# A helical minibinder against the acetylase RimI

The starting design was a 69-residue minibinder with two helices joined by a loop, and it laid its first helix across the ribosomal protein S18 acetylase RimI from Anaeromicropila populeti. All structures and binding effects described here came from computation, not measurement.

Target: MIIDIRQAEEKDCDSVLRIAGEVQEYHRQYRPETFARVQPYSKEFYKLMLSEENTYVFVARDELDQVHGYSIVTVNNYTNLIMLKKRHILMVDDFCVETAYKRQGIGKKLFRFIIDFSKEQKADAIELNVWHFNKEAIAFYQKMGMKEKSHEFELFLAKDEEGEKEK

Starting design: MEGLTPEEKEKLRKELEAKVAFNYWKLVKYFKDLRNGEFAGGSPEALLEKMRETNDKMMEAIEQLKELQ

Modelled complex:
């Protein structure tokens, strides 16, 4: 499969929203207490993303012009608290490959494009967040050279008799 | 808002709802930056101005949605 990575256009909206919906449902299945059963973006929201300064949407298209992956990145110059160094960061807000098209090298091409774009933006680092249950994504990012920056831990507290009664 | 057809009202409603959601999405990212001790725009003052502008746009869209009621 020949994949071309480029900036998204309005015509890519339906495909981007479809793929975003797949990822939303994936997260909901693992954390229904956190993620609602909804479409995460509207058509109007997508248009706002395309026009927002420092926000970039990239799509991976095949030779038939079909979109099978997308990413949303935001470029920021950060000044930190005096105890932290200043950083120019490219944040990857979304990085998604259509489920049916995984393991065909699309993710690698999309991420490599983001690396090149980050260098053009003179970013010091690329950052993203990934949920712990997404083992495949974590392994992919590590293979691409990313390292874990921090961990967030959670302890659920047992419900009293009321919680047990409701089940 | 007077004189809009039902179709025009619905289109405007969707646009305004997206503006609210989009500016909220931006605010959430700015708040994550604050939690990490990071100041988008290169200074605390610049971050605060970005957040103020974002909030103003969100509130304007909210007020316009109320007028469509």
């Amino acid at each position: 499969m020949i994949i071309d990575i480029r900036q998204a256009e309005e015509k890519d909206c339906d495909s981007v929203l479809r793929i975003a919906g797949e990822v939303q449902e994936y997260h909901r299945q693992y954390r229904p207490e956190t993620f609602a059963r909804v479409q995460p973006y509207s058509k109007e929201f997508y248009k706002l993303m395309l026009s927002e300064e420092n926000t970039y949407v990239f799509v991976a298209r095949d030779e038939l012009d079909q979109v099978h992956g997308y990413s949303i990145v935001t470029v920021n110059n950060y000044t930190n608290l005096i105890m932290l160094k200043k950083r120019h960061i490219l944040m990857v807000d979304d990085f998604c490959v259509e489920t049916a098209y995984k393991r065909q090298g699309i993710g690698k091409k999309l991420f490599r494009f983001i690396i090149d774009f980050s260098k053009e933006q003179k970013a010091d680092a690329i950052e993203l967040n990934v949920w712990h249950f997404n083992k495949e994504a974590i392994a992919f990012y590590q293979k691409m050279g990313m390292k874990e920056k921090s961990h967030e831990f959670e302890l659920f507290l047992a419900k009293d008799e009321e919680g047990e009664k409701e089940k | 808002m007077e004189g809009l057809t039902p179709e025009e009202k619905e289109k405007l409603r969707k646009e305004l709802e997206a503006k609210v959601a989009f500016n909220y999405w931006k605010l959430v990212k700015y708040f994550k930056d604050l939690r990490n001790g990071e100041f988008a725009g290169g200074s605390p003052e610049a971050l605060l101005e970005k957040m103020r502008e974002t909030n103003d746009k969100m509130m304007e869209a909210i007020e316009q949605l109320k007028e469509l009621q």

The binder's A18, A21, F22 and W25 covered a target helix around F45. Further along, its K26 and K29 formed salt bridges with the target's E52 and D93, and its D33 hydrogen-bonded to Y78. Binder residues 37 to 42 met the target's stretch from N77 to L81, largely through backbone hydrogen bonds.

Each mutant was made from the best design so far, called the reference, and compared with it. Mutations are always in the binder.

## The end of helix 1 and the target's L81 loop

Mutant 1 combined V28->A, N36->E and G37->I, and it ranked better, becoming the reference. N36 had only grazed the target's L84, whereas the glutamate formed a salt bridge with K149. I37 traded glycine's backbone hydrogen bond to the target's L81 for packing against that leucine, and position 28 had no steady contact either way. The pose also shifted, with the binder's Y30 and L47 settling on the target's Y78, so no single mutation could take the credit.

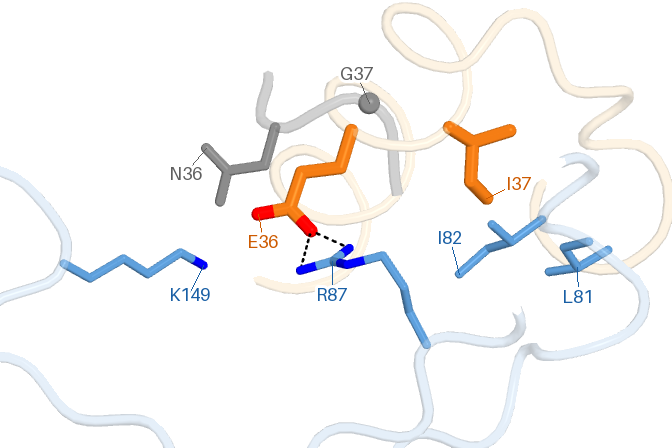
G37->I and N36->E near the target's L81, I82, R87 and K149, with old side chains gray, new ones orange and target residues blue. These views use one predicted model apiece and draw its polar contacts as dashes; the text counts only contacts that most of the models share.

With E17->Q, S43->Q, A46->E and L48->K, computed binding went up, and mutant 2 took over as the reference. Q43 now brushed the target's N80 and I82, and E46 lay lightly against N77 to T79. Binder positions 17 and 48 made no lasting contact, and its Y30 left the target's Y78. These faint contacts did not clearly explain the gain.

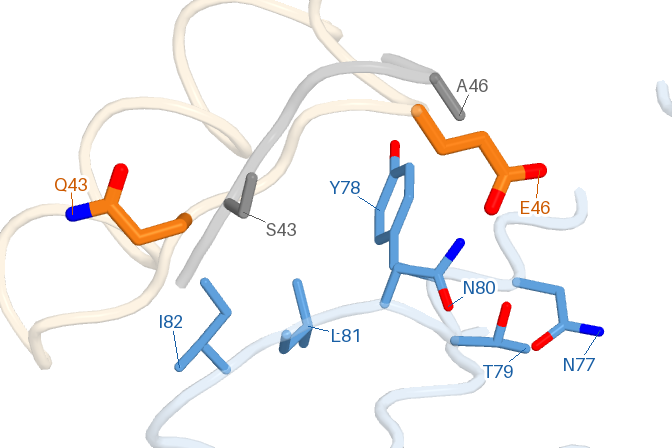
A46->E and S43->Q beside the target's N77 to I82.

Mutant 3, carrying D33->Q, I37->G, G41->N and E46->A, ranked worse. D33 had hydrogen-bonded to the target's N76 and Y78 and paired with R87, but neutral glutamine made only a hydrogen bond to N77. Glycine gave up the packing on the target's L81 and L84, while positions 41 and 46 had little contact before or after. In the shifted pose, the binder's E36 also lost its bridge to K149.

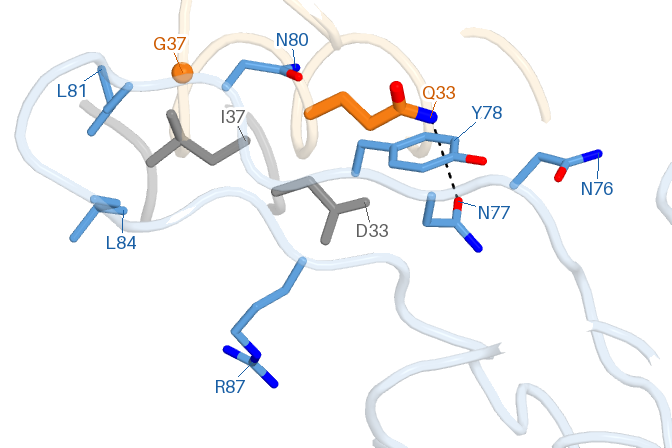
D33->Q and I37->G with the target's N76, N77, Y78, L81, L84 and R87.

## The face around the target's F45

A18->F, K19->Q, F22->M and K29->R sent computed binding far down in mutant 4. No reliable pose emerged, so the new contacts were unknown. In the reference, A18 sat against the target's E44, F22 packed among F45, L48, M49 and E52, and K29 engaged T74 and D93. Crowding at position 18 or loss of the aromatic ring at 22 were plausible causes.

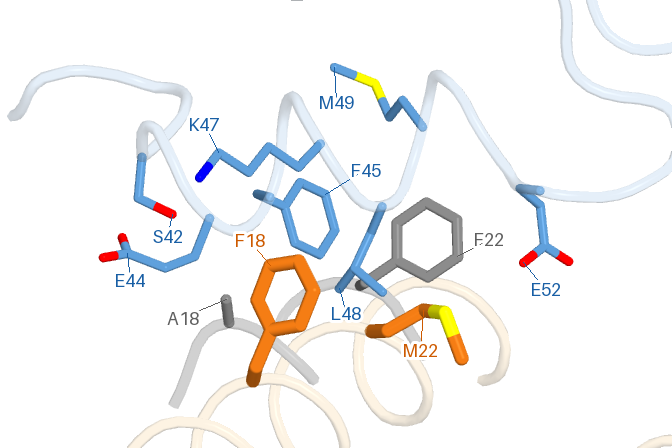
F22->M and A18->F with the target's E44, F45, L48, M49 and E52.

Mutant 5 brought F22->Y, E36->K and G41->N, and ranked far worse. Tyrosine kept the phenylalanine's packing and added a hydrogen bond to the target's T55, though the binder's K26 lost hold of E52. N41 made only a glancing contact. The likelier problem was the charge reversal at 36: glutamate had bridged the target's R87 and K149, and lysine found no steady partner there.

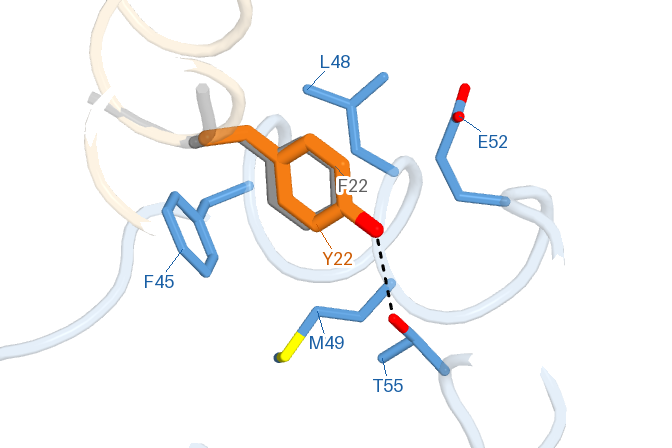
F22->Y with the target's F45, L48, M49, E52 and T55.

The set A21->E, F22->H, K26->E and D33->S left mutant 6 far below the reference. Its placement was too uncertain to read contacts from. The mutations made two residues that had packed on the target's F45 more polar, put an acid where lysine had paired with E52, and removed a partner for R87. Any of these could have hurt.

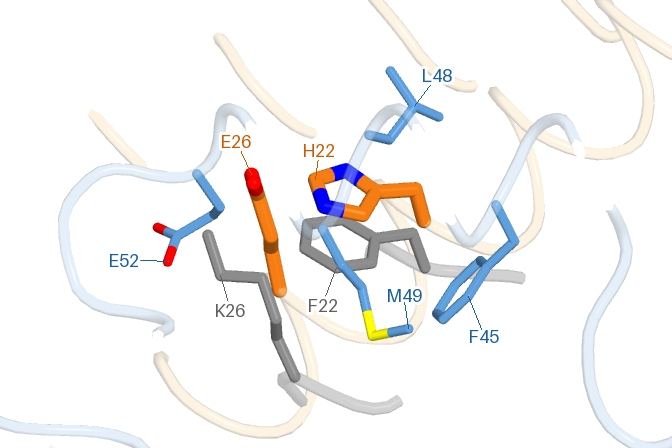
F22->H and K26->E with the target's F45, L48, M49 and E52.

## The binder's loop and the target's R87 and K149

Mutant 7, with F39->Q, P44->A and E53->K, ranked better and became the reference. Positions 39 and 53 had no steady target contact before or after, and alanine, like proline, only skimmed the target's L81. The gain in contact came next door, where the binder's Q43 made a backbone-to-backbone hydrogen bond with L81. Removing the rigid proline may have let the loop settle, though that mutation was not tested alone.

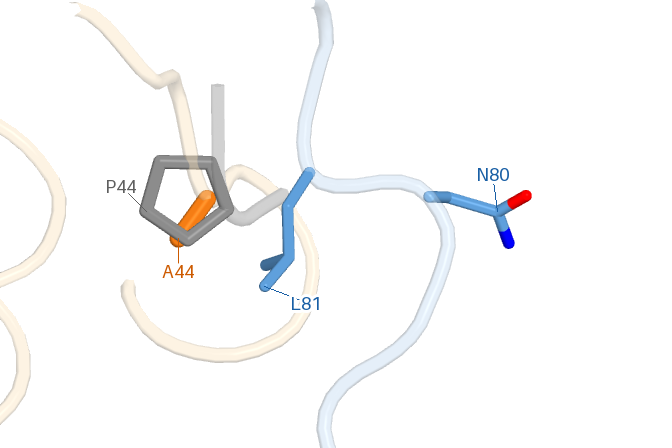
P44->A beside the target's N80 and L81.

Computed binding fell sharply in mutant 8, which carried R13->K, D33->Q, E36->N and Q43->S. Position 13 stayed clear of the target. With both acids replaced by amides, the salt bridges to the target's R87 and K149 disappeared, and Q33 bonded to N77 instead of Y78. S43 lost both the backbone bond to L81 and the packing on I82.

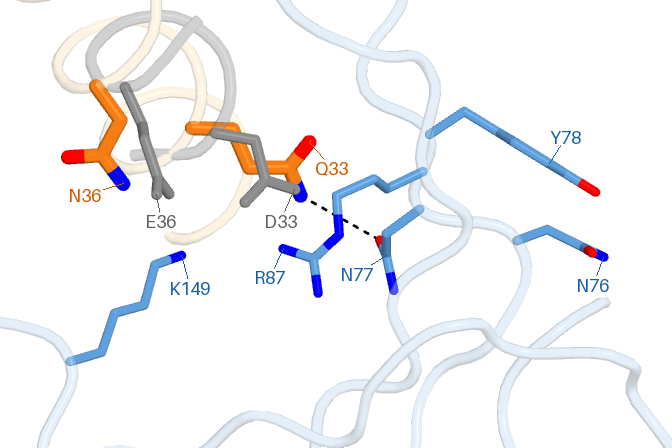
D33->Q and E36->N with the target's N76, N77, Y78, R87 and K149.

K26->M, D33->N and K50->R made mutant 9 rank far worse. Methionine still packed on the target's E52 but could not form a salt bridge. Asparagine, though shaped like aspartate, lost Y78 and R87 and merely grazed N76. R50 gained packing on the target's Y78, which apparently did not offset two lost ion pairs and the loss of the binder's Q43 backbone bond.

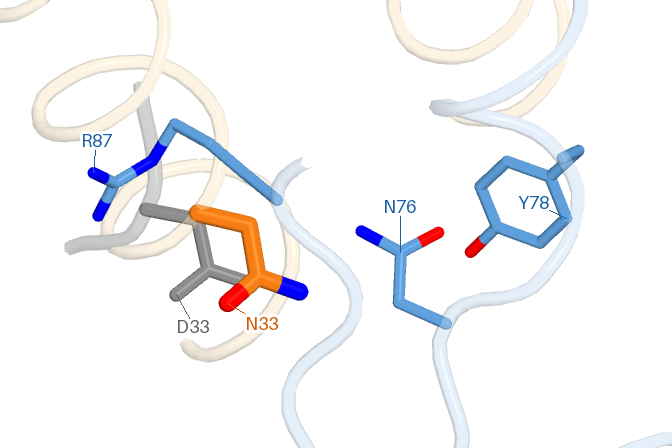
D33->N with the target's N76, Y78 and R87.

For mutant 10, the mutations were E36->D, A44->L and E46->S, and computed binding dropped steeply. Aspartate kept the charge but held neither of the target's R87 and K149, suggesting that glutamate's extra length mattered. L44 packed on the target's N80 and L81, yet the neighboring Q43 lost its backbone bond, and S46 lacked the hydrogen bond that E46 had made to N80.

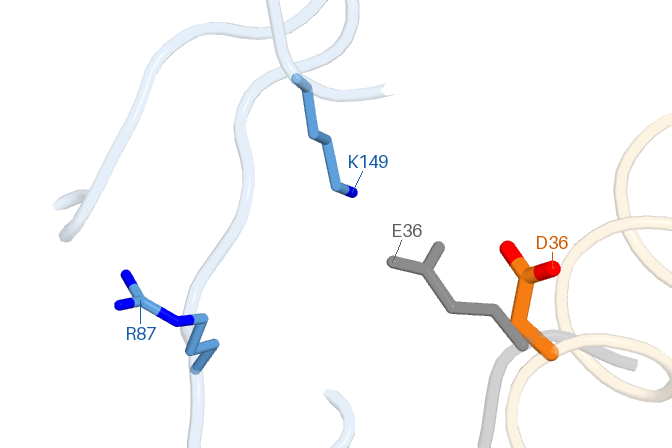
E36->D with the target's R87 and K149.

## Along helix 1 and into the loop

Mutant 11 paired E15->D with A21->V and A40->V, and ranked worse. The valines packed where the alanines had, on the target's F45 and L84, so the added bulk found no new partners. D15 brought a like charge close to the target's E44, which the glutamate had only brushed. The binder's Q43 also moved its backbone bond from L81 to I82.

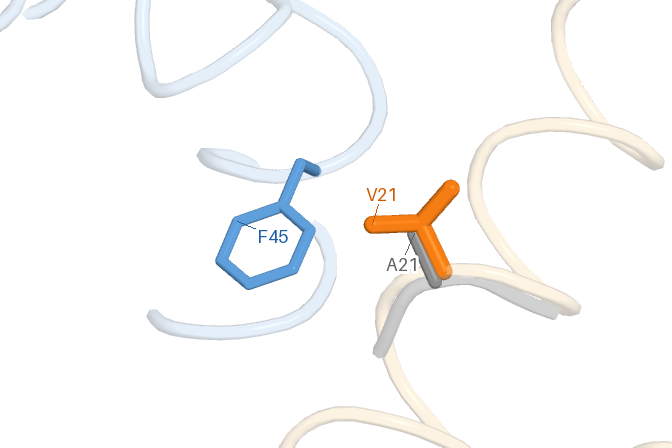
A21->V with the target's F45.

E36->N, Q43->S and E46->A took computed binding far down in mutant 12. N36 lost the bridges to the target's R87 and K149, S43 gave up the bond to L81 and only skimmed I82 and M83, and A46 no longer bonded to N80. The binder's D33 was left in place here, so it was evidently not enough by itself.

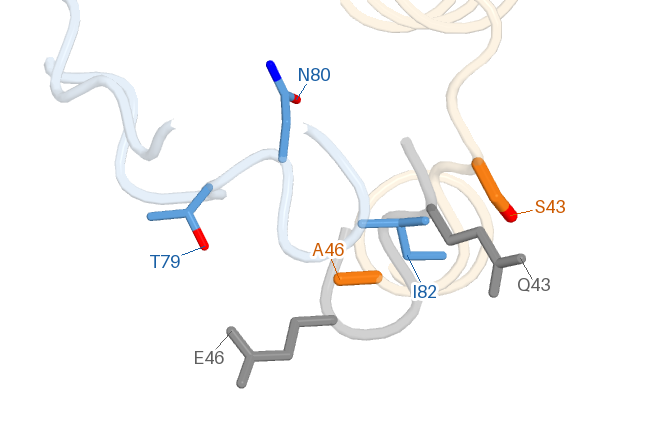
Q43->S and E46->A with the target's T79, N80 and I82.

Mutant 13, bearing A18->Y, I37->Y and L47->F, ranked far worse, and its pose could not be placed with confidence. The original residues had packed on the target's E44 and F45, on L81 and on Y78, respectively. Three aromatic rings may have overfilled those contacts.

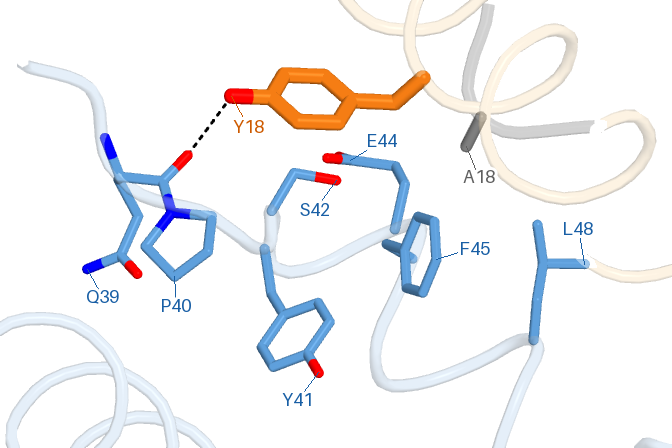
A18->Y with the target's Y41, S42, E44, F45 and L48.

A large fall in computed binding followed A21->K, W25->Y, E36->S and Q43->N in mutant 14. K21 still packed on the target's F45. So did Y25, but the smaller ring missed I72 and D93, which tryptophan had reached. S36 exchanged its salt bridges for contact with L81, and N43 disengaged. As the pose shifted, the binder's K29 and D33 lost their hydrogen bonds to T74 and Y78.

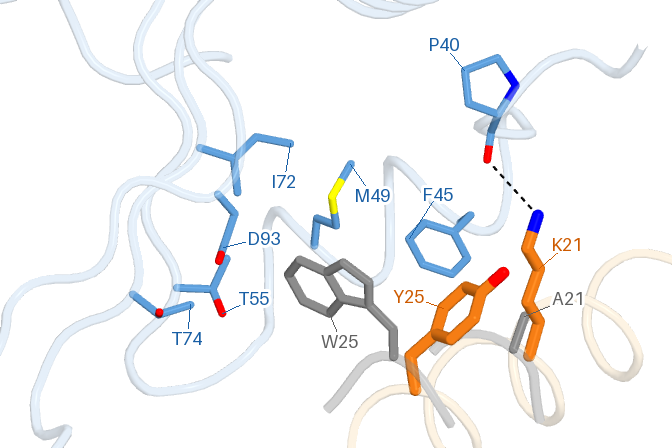
W25->Y and A21->K with the target's F45, M49, I72, T74 and D93.

Mutant 15 introduced A18->Q, K26->L and D33->P, and it ranked far worse. Q18 gained a hydrogen bond to the target's S42, but both it and the binder's A21 came off F45. L26 and P33 retained packing on the target's E52 and Y78 while losing the salt bridges to E52 and R87. Proline may also have distorted the helix.

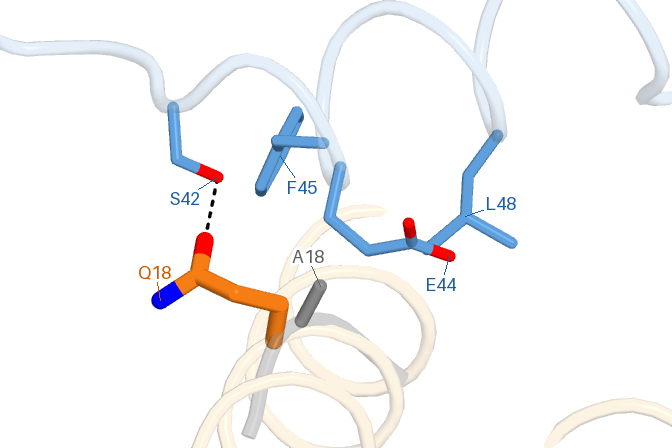
A18->Q with the target's S42, E44, F45 and L48.

With D33->Q, Q43->S and A44->E, mutant 16 fell well below the reference in computed binding. Q33 packed on the target's Y78 and bonded to N76, but lacked the R87 bridge. S43 let go of L81 and I82, and E44 of the binder only brushed the target's loop. The binder's E46 and L47 also lost their contacts with N80 and Y78.

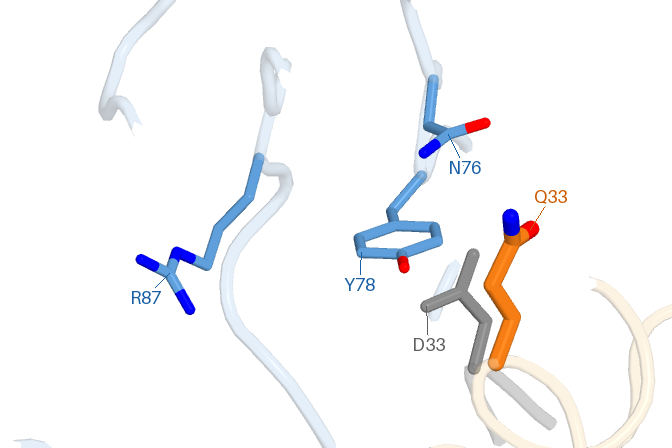
D33->Q with the target's N76, Y78 and R87.

## The whole interface

The best design was mutant 7, which accumulated the mutations of mutants 1, 2 and 7. It ranked far better than the start, and its interface was predicted with confidence.

Final design: MEGLTPEEKEKLRKELQAKVAFNYWKLAKYFKDLREIEQAGGQAEELKEKMRKTNDKMMEAIEQLKELQ

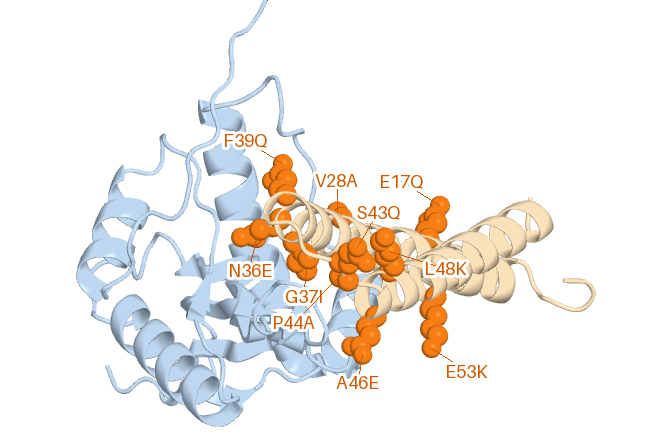
The final complex, with the target pale blue, the binder pale orange and side chains that differ from the start as orange spheres.

Since mutations always came in groups, the preferences at single positions remained inferences. The predictions favored a snug nonpolar face over the target's F45, with small alanines at binder positions 18 and 21, phenylalanine at 22 and tryptophan at 25. Beyond it they favored matched charges: the binder's K26 and K29 for the target's E52 and D93, D33 for R87, and the longer E36 for R87 and K149. The target's Y78 to L84 stretch was best met by aliphatic residues at binder positions 37, 40 and 47, with Q43 bonding through its backbone to L81 and E46 reaching N80.

The changes to avoid, on these predictions, were extra bulk at 18 or 21, loss of the positive charge at 26, neutralizing either acid at 33 or 36, and shortening the side chain at 36 or 43.